A tryptophan, the only one in the chain, lies on a β-strand of this nuclease, with helices and loops making up the rest of the site around it. The binder designed against this surface was a nanobody of 126 residues.

Target nuclease: MDEKQLEKKFREQVKKRGGLALKFVSPGFRGVPDRLVLTLGKIHFVELKAPGKKPSPIQLVAHQIFARFGFPVWIVDSPESLNTFLDQL

Starting nanobody: QVQLVESGGGLVQAGGSLRLSCAVSGRVSSGLSMGWFRQAPGKEREFVATINGITGKTLYADSVKGRFTISRDTAKNMVFLQMNSLKIEDTALYYCAVGAGLSVRLSRDEEDYLYWGQGTQVTVSS

Co-folded model of the target and the binder:
Amino acid sequence: MDEKQLEKKFREQVKKRGGLALKFVSPGFRGVPDRLVLTLGKIHFVELKAPGKKPSPIQLVAHQIFARFGFPVWIVDSPESLNTFLDQL
Amino acid sequence: QVQLVESGGGLVQAGGSLRLSCAVSGRVSSGLSMGWFRQAPGKEREFVATINGITGKTLYADSVKGRFTISRDTAKNMVFLQMNSLKIEDTALYYCAVGAGLSVRLSRDEEDYLYWGQGTQVTVSS
């Protein structure tokens, strides 16, 4: 499964569970997670990666900043990690 | 505010056993990996073991595999390191660490760990 297929499945499966997956951008703050997922009363931050790929150094720094504010970032890079994330919704 | 406090270190004869504990306080997702690293005098800190908070899978450094066991108590927010058949070479300051993000992958890289304790000393004598 490539990254585009994983992205498509991610959006579809989040919607099936009553969530909303939005592309997340922050101009002027590099490395933010790819996606913001809304569920009732909750926000989840997700980094989508092709299988075998890791967050870049700039993304890792940003993810650590998010984690220190109490928002650890999900790494979704496989069907297994996708299903694990979806089970938390 | 997240704090990690290691305990259970001490002086032990070679061949003996110790059990290290790490209590994690503050708001930390149970899905984050927890690990142990160690640093001997004059050496760089090195990976010992990690347990993935999502899958429960474990990874060990080759030098400790078969002798050390990492485990966790999710309800008490604790992680443990059972150390058996201790060698003089295991003498080090042992650090507990908590991962930065939620992943199903196992990592031995220090950069993937955000929170660190102050360490507990393990000294193995002949």

All structures and outcomes here were computed, with a model judging each interface, and none was measured. Residues are numbered sequentially along each chain, without an antibody numbering scheme.

The starting design bound mainly through CDR3 in the model. Its L102 lay against the target's tryptophan, W74, and S103 and V104 rested on target I75 and on S81 and T84, respectively. From CDR2, I54 reached target W74 and T84. Each variant was made from the running best, initially the starting design, and compared with it.

## L102I

In CDR3, L102 packed against target P72 and W74, and its backbone hydrogen-bonded to that of V73 and I75. With isoleucine in its place, predicted affinity was far lower, and the mutation was dropped. The model could not place the variant with confidence. Isoleucine is the same size as leucine but branches at the β-carbon, which may have suited the space beside W74 poorly.

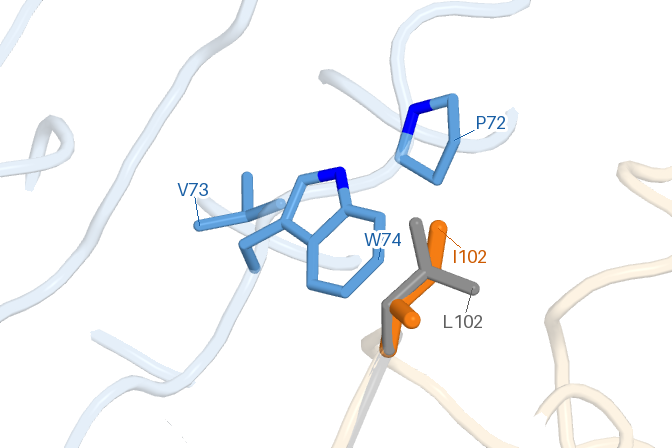
L102I near target P72, V73 and W74, with the old side chain in gray, the new one in orange and target residues in blue. Dashes in these pictures mark polar contacts in a single prediction; the text follows the consensus of the predictions, so the two can differ.

## R27L

The CDR1 residue R27, which had no lasting contact with the target, was changed to leucine. The variant ranked worse and was set aside. It had no reliable binding pose, and the contacts do not explain why.

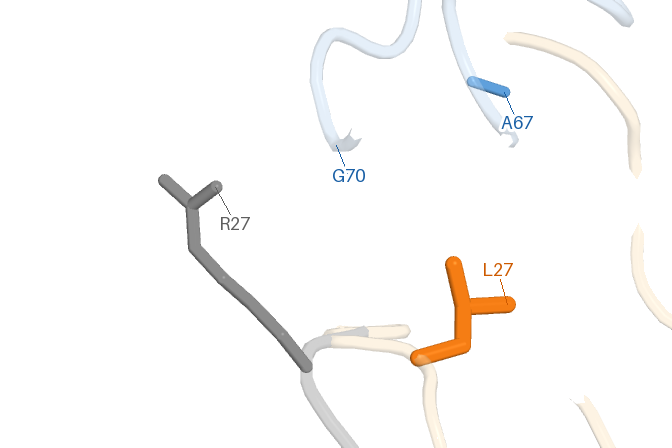
R27L, shown with target A67 and G70.

## D109K

D109 in CDR3 formed a salt bridge with target K54. Reversing its charge with lysine brought a large predicted loss, so the starting design remained the running best. No dependable pose emerged. Setting one positive side chain next to another probably turned an attraction into a repulsion.

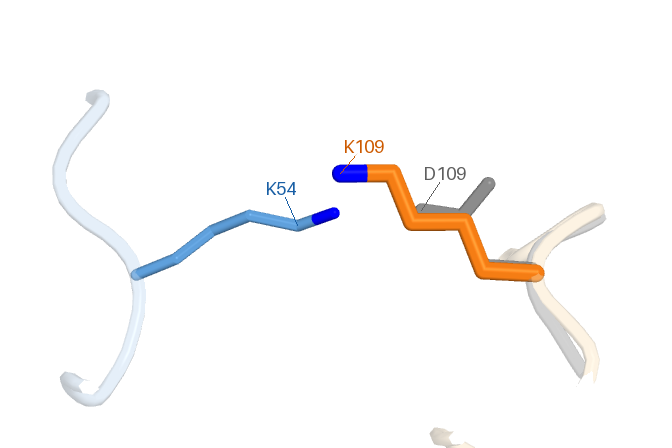
D109K beside target K54, with the variant laid onto the earlier design's pose.

## D109T

The same aspartate, the partner of target K54, was next replaced by neutral threonine. Predicted affinity was essentially unchanged, and the mutation was not kept. T109 made no consistent target contact, and the binder's E111 stopped packing on target L60. The salt bridge thus appeared dispensable, which suggested that lysine had done its harm by adding a positive charge or a long side chain.

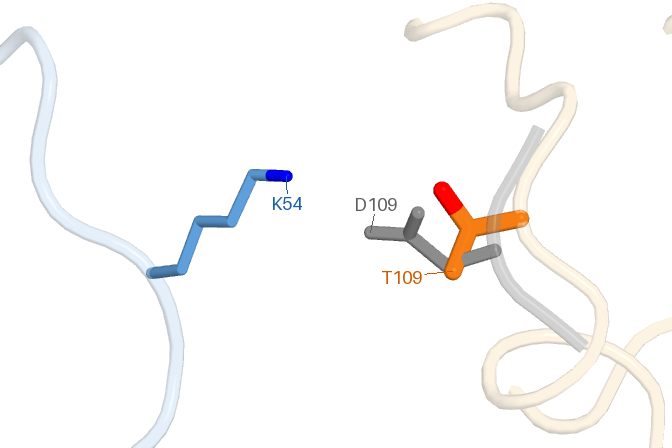
D109T beside target K54.

## A100T

A100 in CDR3 only grazed target H63, Q64, A67 and P72. The threonine variant was more likely to bind, by the model, and became the running best. T100 packed against H63 and Q64 on the target helix, although the binder's E111 lost its backbone hydrogen bond to Q64. The larger side chain seems to have closed a gap that alanine could not span.

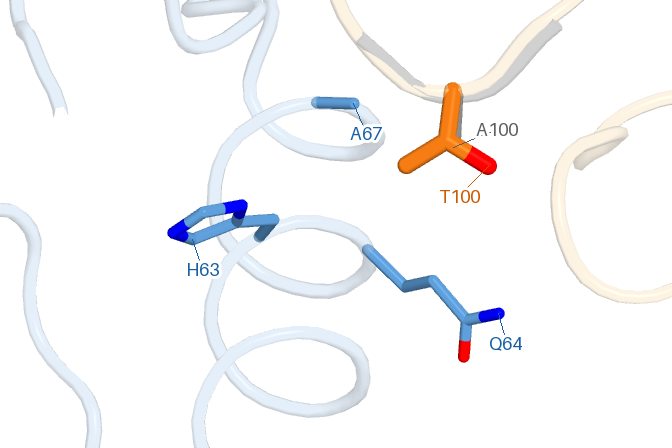
A100T with target H63, Q64 and A67.

## L102I with T100 present

Isoleucine was tried again at position 102, where leucine still packed on target P72 and W74 and paired with the backbone of V73 and I75. The variant ranked worse and was discarded, though the drop was smaller than before. This time I102 held a pose and kept the same packing partners and backbone hydrogen bonds. The loss therefore probably lay in the finer fit of the side chain, which the contacts alone did not reveal.

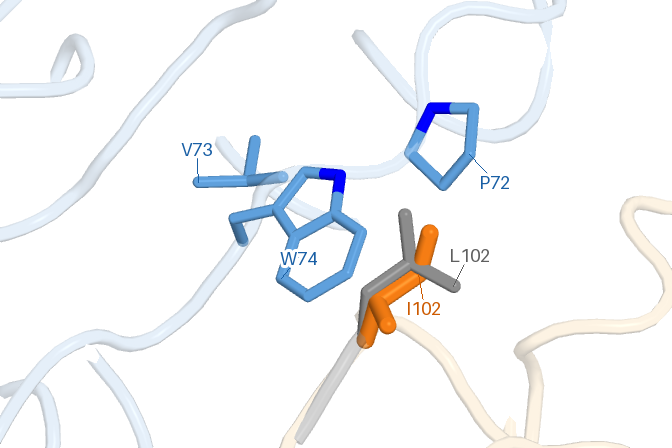
L102I in the T100 background, with target P72, V73 and W74.

## R105Y

R105 in CDR3, which made a salt bridge with target D77, was mutated to tyrosine. By the model, this variant was much less likely to bind, and arginine was retained. The complex could no longer be predicted with confidence. Tyrosine cannot balance the aspartate's charge, and its rigid ring may also have fitted poorly where a flexible chain had been.

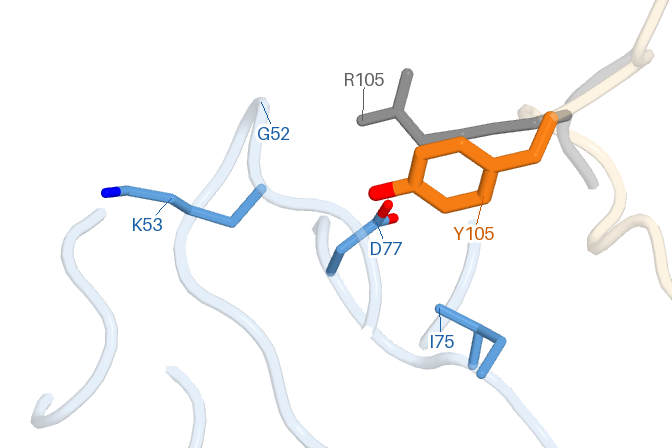
R105Y laid onto the earlier design's pose, with target G52, K53, I75 and D77.

## K57H

K57 in CDR2 made only glancing contact with target E80. Exchanging it for histidine lowered predicted affinity sharply, and the running best stood. The model found no convincing pose. Histidine is shorter than lysine and mostly uncharged at neutral pH, so it may have given up an attraction to E80 that needed little direct contact.

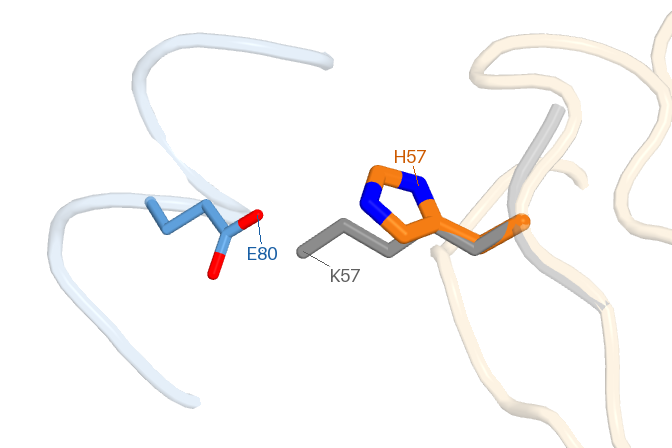
K57H near target E80, with the variant superimposed on the earlier design's pose.

## L114S

Late in CDR3, L114 lay against Q64, A67 and R68 of the target helix. The serine variant ranked far worse and was rejected. Its position on the target was uncertain. Leucine can cover an alanine and the nonpolar stems of glutamine and arginine, whereas small, polar serine would probably have left that patch bare.

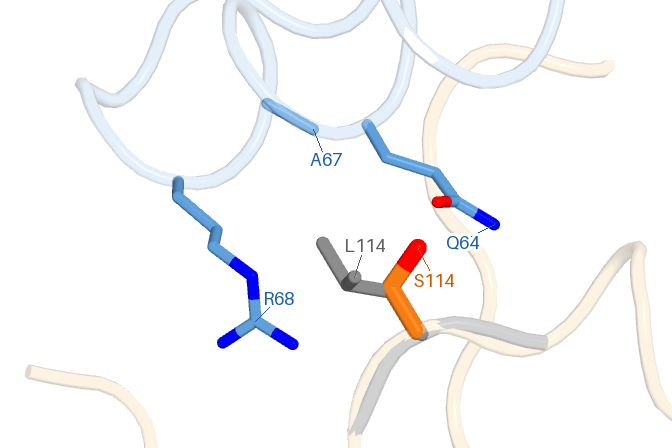
L114S laid onto the earlier design's pose, with target Q64, A67 and R68.

## L102V

Valine was substituted for L102, the residue that sat on target P72 and W74 and bonded to the neighboring backbone. The result was a large predicted loss, and leucine stayed. No trustworthy pose was obtained. Valine shares isoleucine's β-branch and is a carbon smaller, so the two results suggested that hydrophobicity was not enough without leucine's shape and reach.

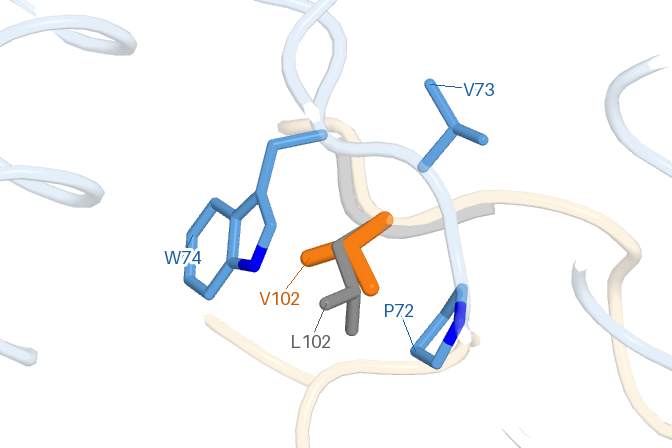
L102V with target P72, V73 and W74.

## G31K

G31 in CDR1 had no regular contact with the target. With lysine there, predicted affinity was higher, and the variant, now carrying K31 and T100, took over as the running best. K31 formed a hydrogen bond with target Q88. Its long side chain apparently let CDR1 reach a polar group near the target's C-terminus that glycine had left unused.

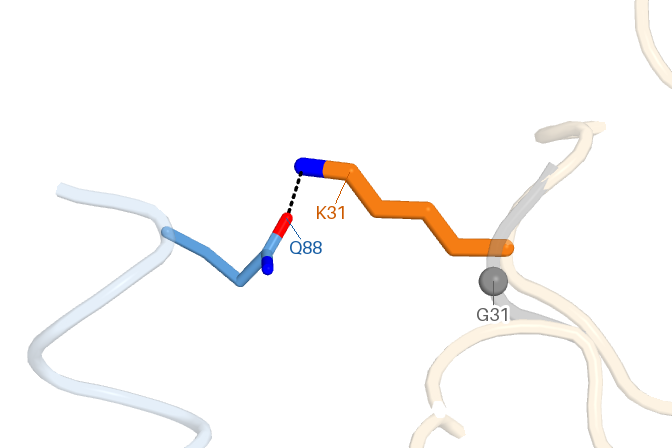
G31K with target Q88.

## K31L

The new K31, hydrogen-bonded to target Q88, was then changed to leucine. The model rated this variant less likely to bind, so lysine was kept. L31 packed on target W74 and Q88 but could not make the hydrogen bond. The polar or charged tip of lysine seemed to be worth more here than nonpolar contact, even with the tryptophan.

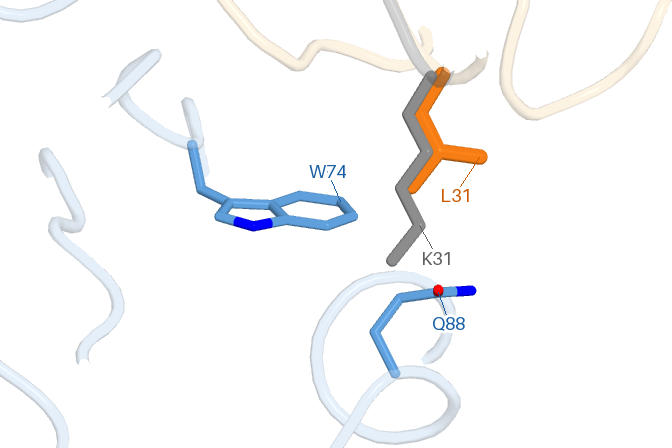
K31L with target W74 and Q88.

## G101W

G101 in CDR3, which only brushed target V73, was replaced by tryptophan. This gave a predicted gain, and the variant became the running best, with K31, T100 and W101. The indole packed against target P55, L60, H63 and I75 and hydrogen-bonded to H63, while the binder's E111 lost its packing on L60. The ring probably filled a largely nonpolar hollow that glycine had left empty.

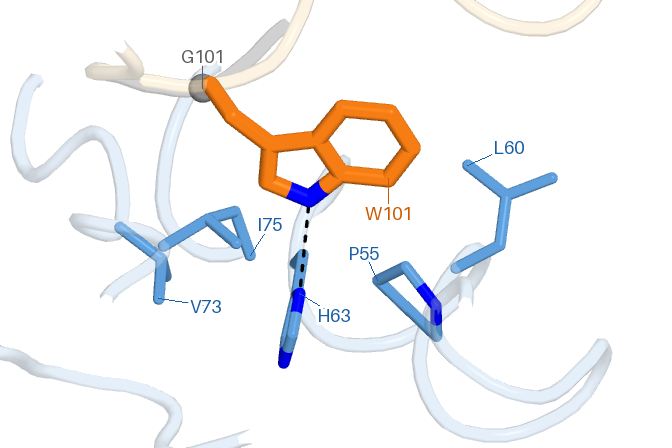
G101W among target P55, L60, H63, V73 and I75.

## D112Y

In the running best, D112 of CDR3 formed a salt bridge with target K54. Tyrosine at this position ranked about the same and was not adopted. Y112 packed on target L60, as did the binder's E111, and both T100 and the E111 backbone gained hydrogen bonds to target Q64. Meanwhile, the binder's D109 lost its own salt bridge to K54, and L32 came away from target P72. These gains and losses may have roughly canceled.

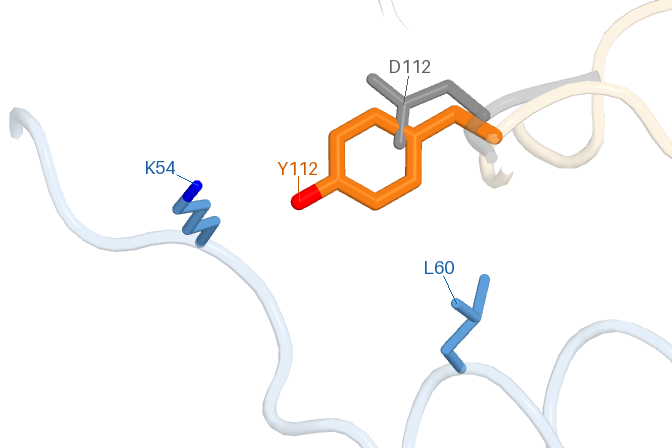
D112Y with target K54 and L60.

## T100L

T100, packed against target H63 and Q64, was mutated to leucine. Predicted affinity held steady, and threonine remained in the running best. L100 touched the same residues, and the neighboring W101 added packing on target V73. Since polar threonine and nonpolar leucine served about equally, the earlier advantage over alanine probably came from bulk rather than from the hydroxyl group.

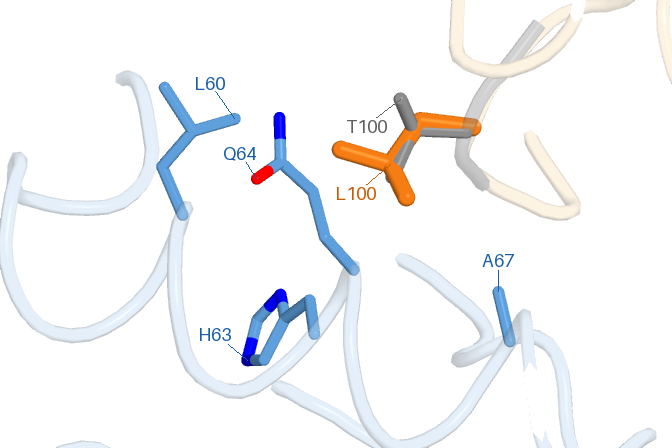
T100L with target L60, H63, Q64 and A67.

## E111A

By this stage, E111 in CDR3 lay only lightly against target K54, L60 and Q64. Trimming it to alanine produced no clear predicted gain or loss, and the running best was unchanged. A111 still skimmed L60 and Q64. The glutamate side chain seemed to contribute little, consistent with the way its contacts had come and gone in earlier variants.

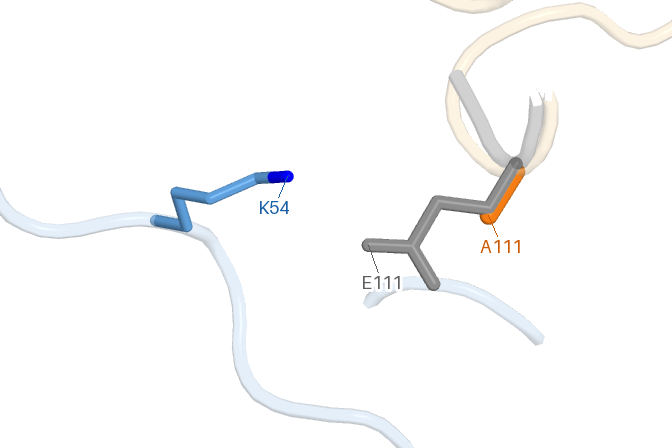
E111A near target K54.

## W101F

W101 packed on target P55, L60, H63 and I75 and made a hydrogen bond to H63. With phenylalanine, predicted affinity was lower, and tryptophan was retained. F101 kept the same packing partners but lacked the hydrogen bond. Elsewhere in the binder, E111 regained contact with target L60, and D112 lost its salt bridge to K54. The indole NH probably mattered, although the smaller ring and the shifted contacts could also have contributed.

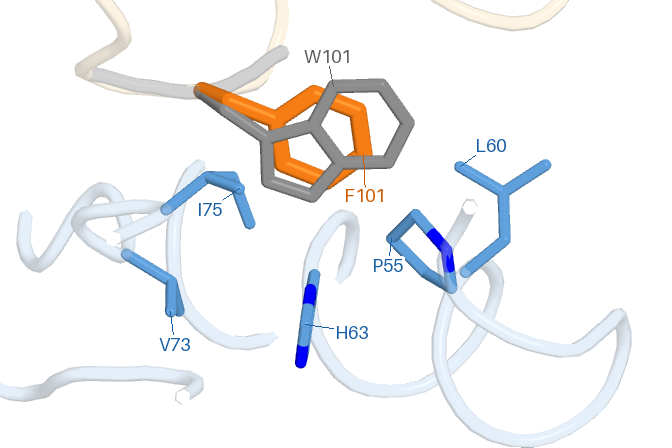
W101F among target P55, L60, H63, V73 and I75.

## L102R

Arginine was placed at position 102, where leucine packed on target P72 and W74 and made backbone hydrogen bonds with V73 and I75. The variant ranked far worse and was not carried forward. The model settled on no reliable pose. A long, charged side chain was probably hard to accommodate on a nonpolar patch that had not accepted even leucine's close relatives without a predicted loss.

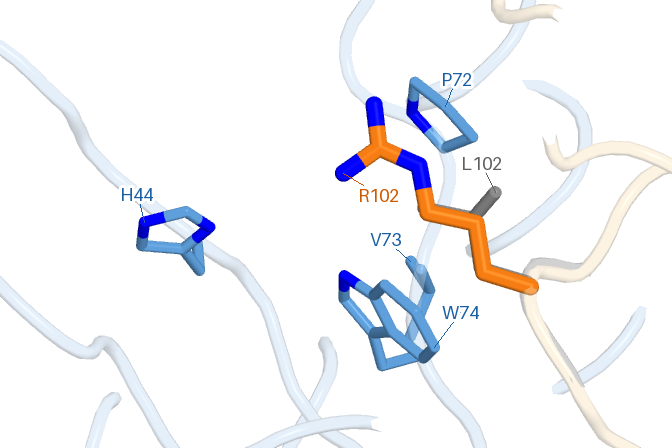
L102R with target H44, P72, V73 and W74.

## What the target favored

The best design overall carried G31K, A100T and G101W. It ranked far better than the starting design, and its interface was predicted with confidence.

Final nanobody: QVQLVESGGGLVQAGGSLRLSCAVSGRVSSKLSMGWFRQAPGKEREFVATINGITGKTLYADSVKGRFTISRDTAKNMVFLQMNSLKIEDTALYYCAVGTWLSVRLSRDEEDYLYWGQGTQVTVSS

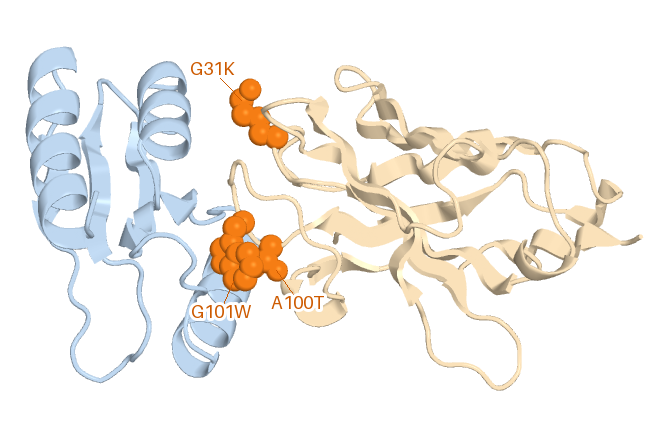
The whole final complex, with the target in pale blue, the binder in pale orange and the side chains that differ from the start as orange spheres.

The predictions favored an interface centered on CDR3, with the backbone of binder residue 102 paired to target V73 and I75 and its side chain on P72 and W74. Leucine was preferred there over isoleucine, valine and arginine. Beside it, position 101 did best with tryptophan, which covered target P55, L60, H63 and I75 and hydrogen-bonded to H63. Position 100 favored something larger than alanine against target H63 and Q64, and L114 supplied nonpolar bulk on Q64 and R68. The binder's L32, I54, S103 and V104 also packed on the target, but their preferences were not tested.

Around this core, the model favored long, positive side chains on the binder. R105 paired with target D77 and hydrogen-bonded to the backbone of K53, K57 formed a salt bridge with E80 in the final complex, and K31 reached Q88. The acidic residues at binder positions 109, 111 and 112, near target K54, could each be exchanged for a neutral residue with little predicted effect.

The predictions argued against placing a lysine opposite target K54, removing the positive charges facing D77 and E80, shrinking binder L114 to serine, or altering L102. They also favored keeping binder R27, for reasons its contacts did not show. All the predicted gains came from giving a glycine or alanine a side chain able to reach nearby target surface while leaving the core in place.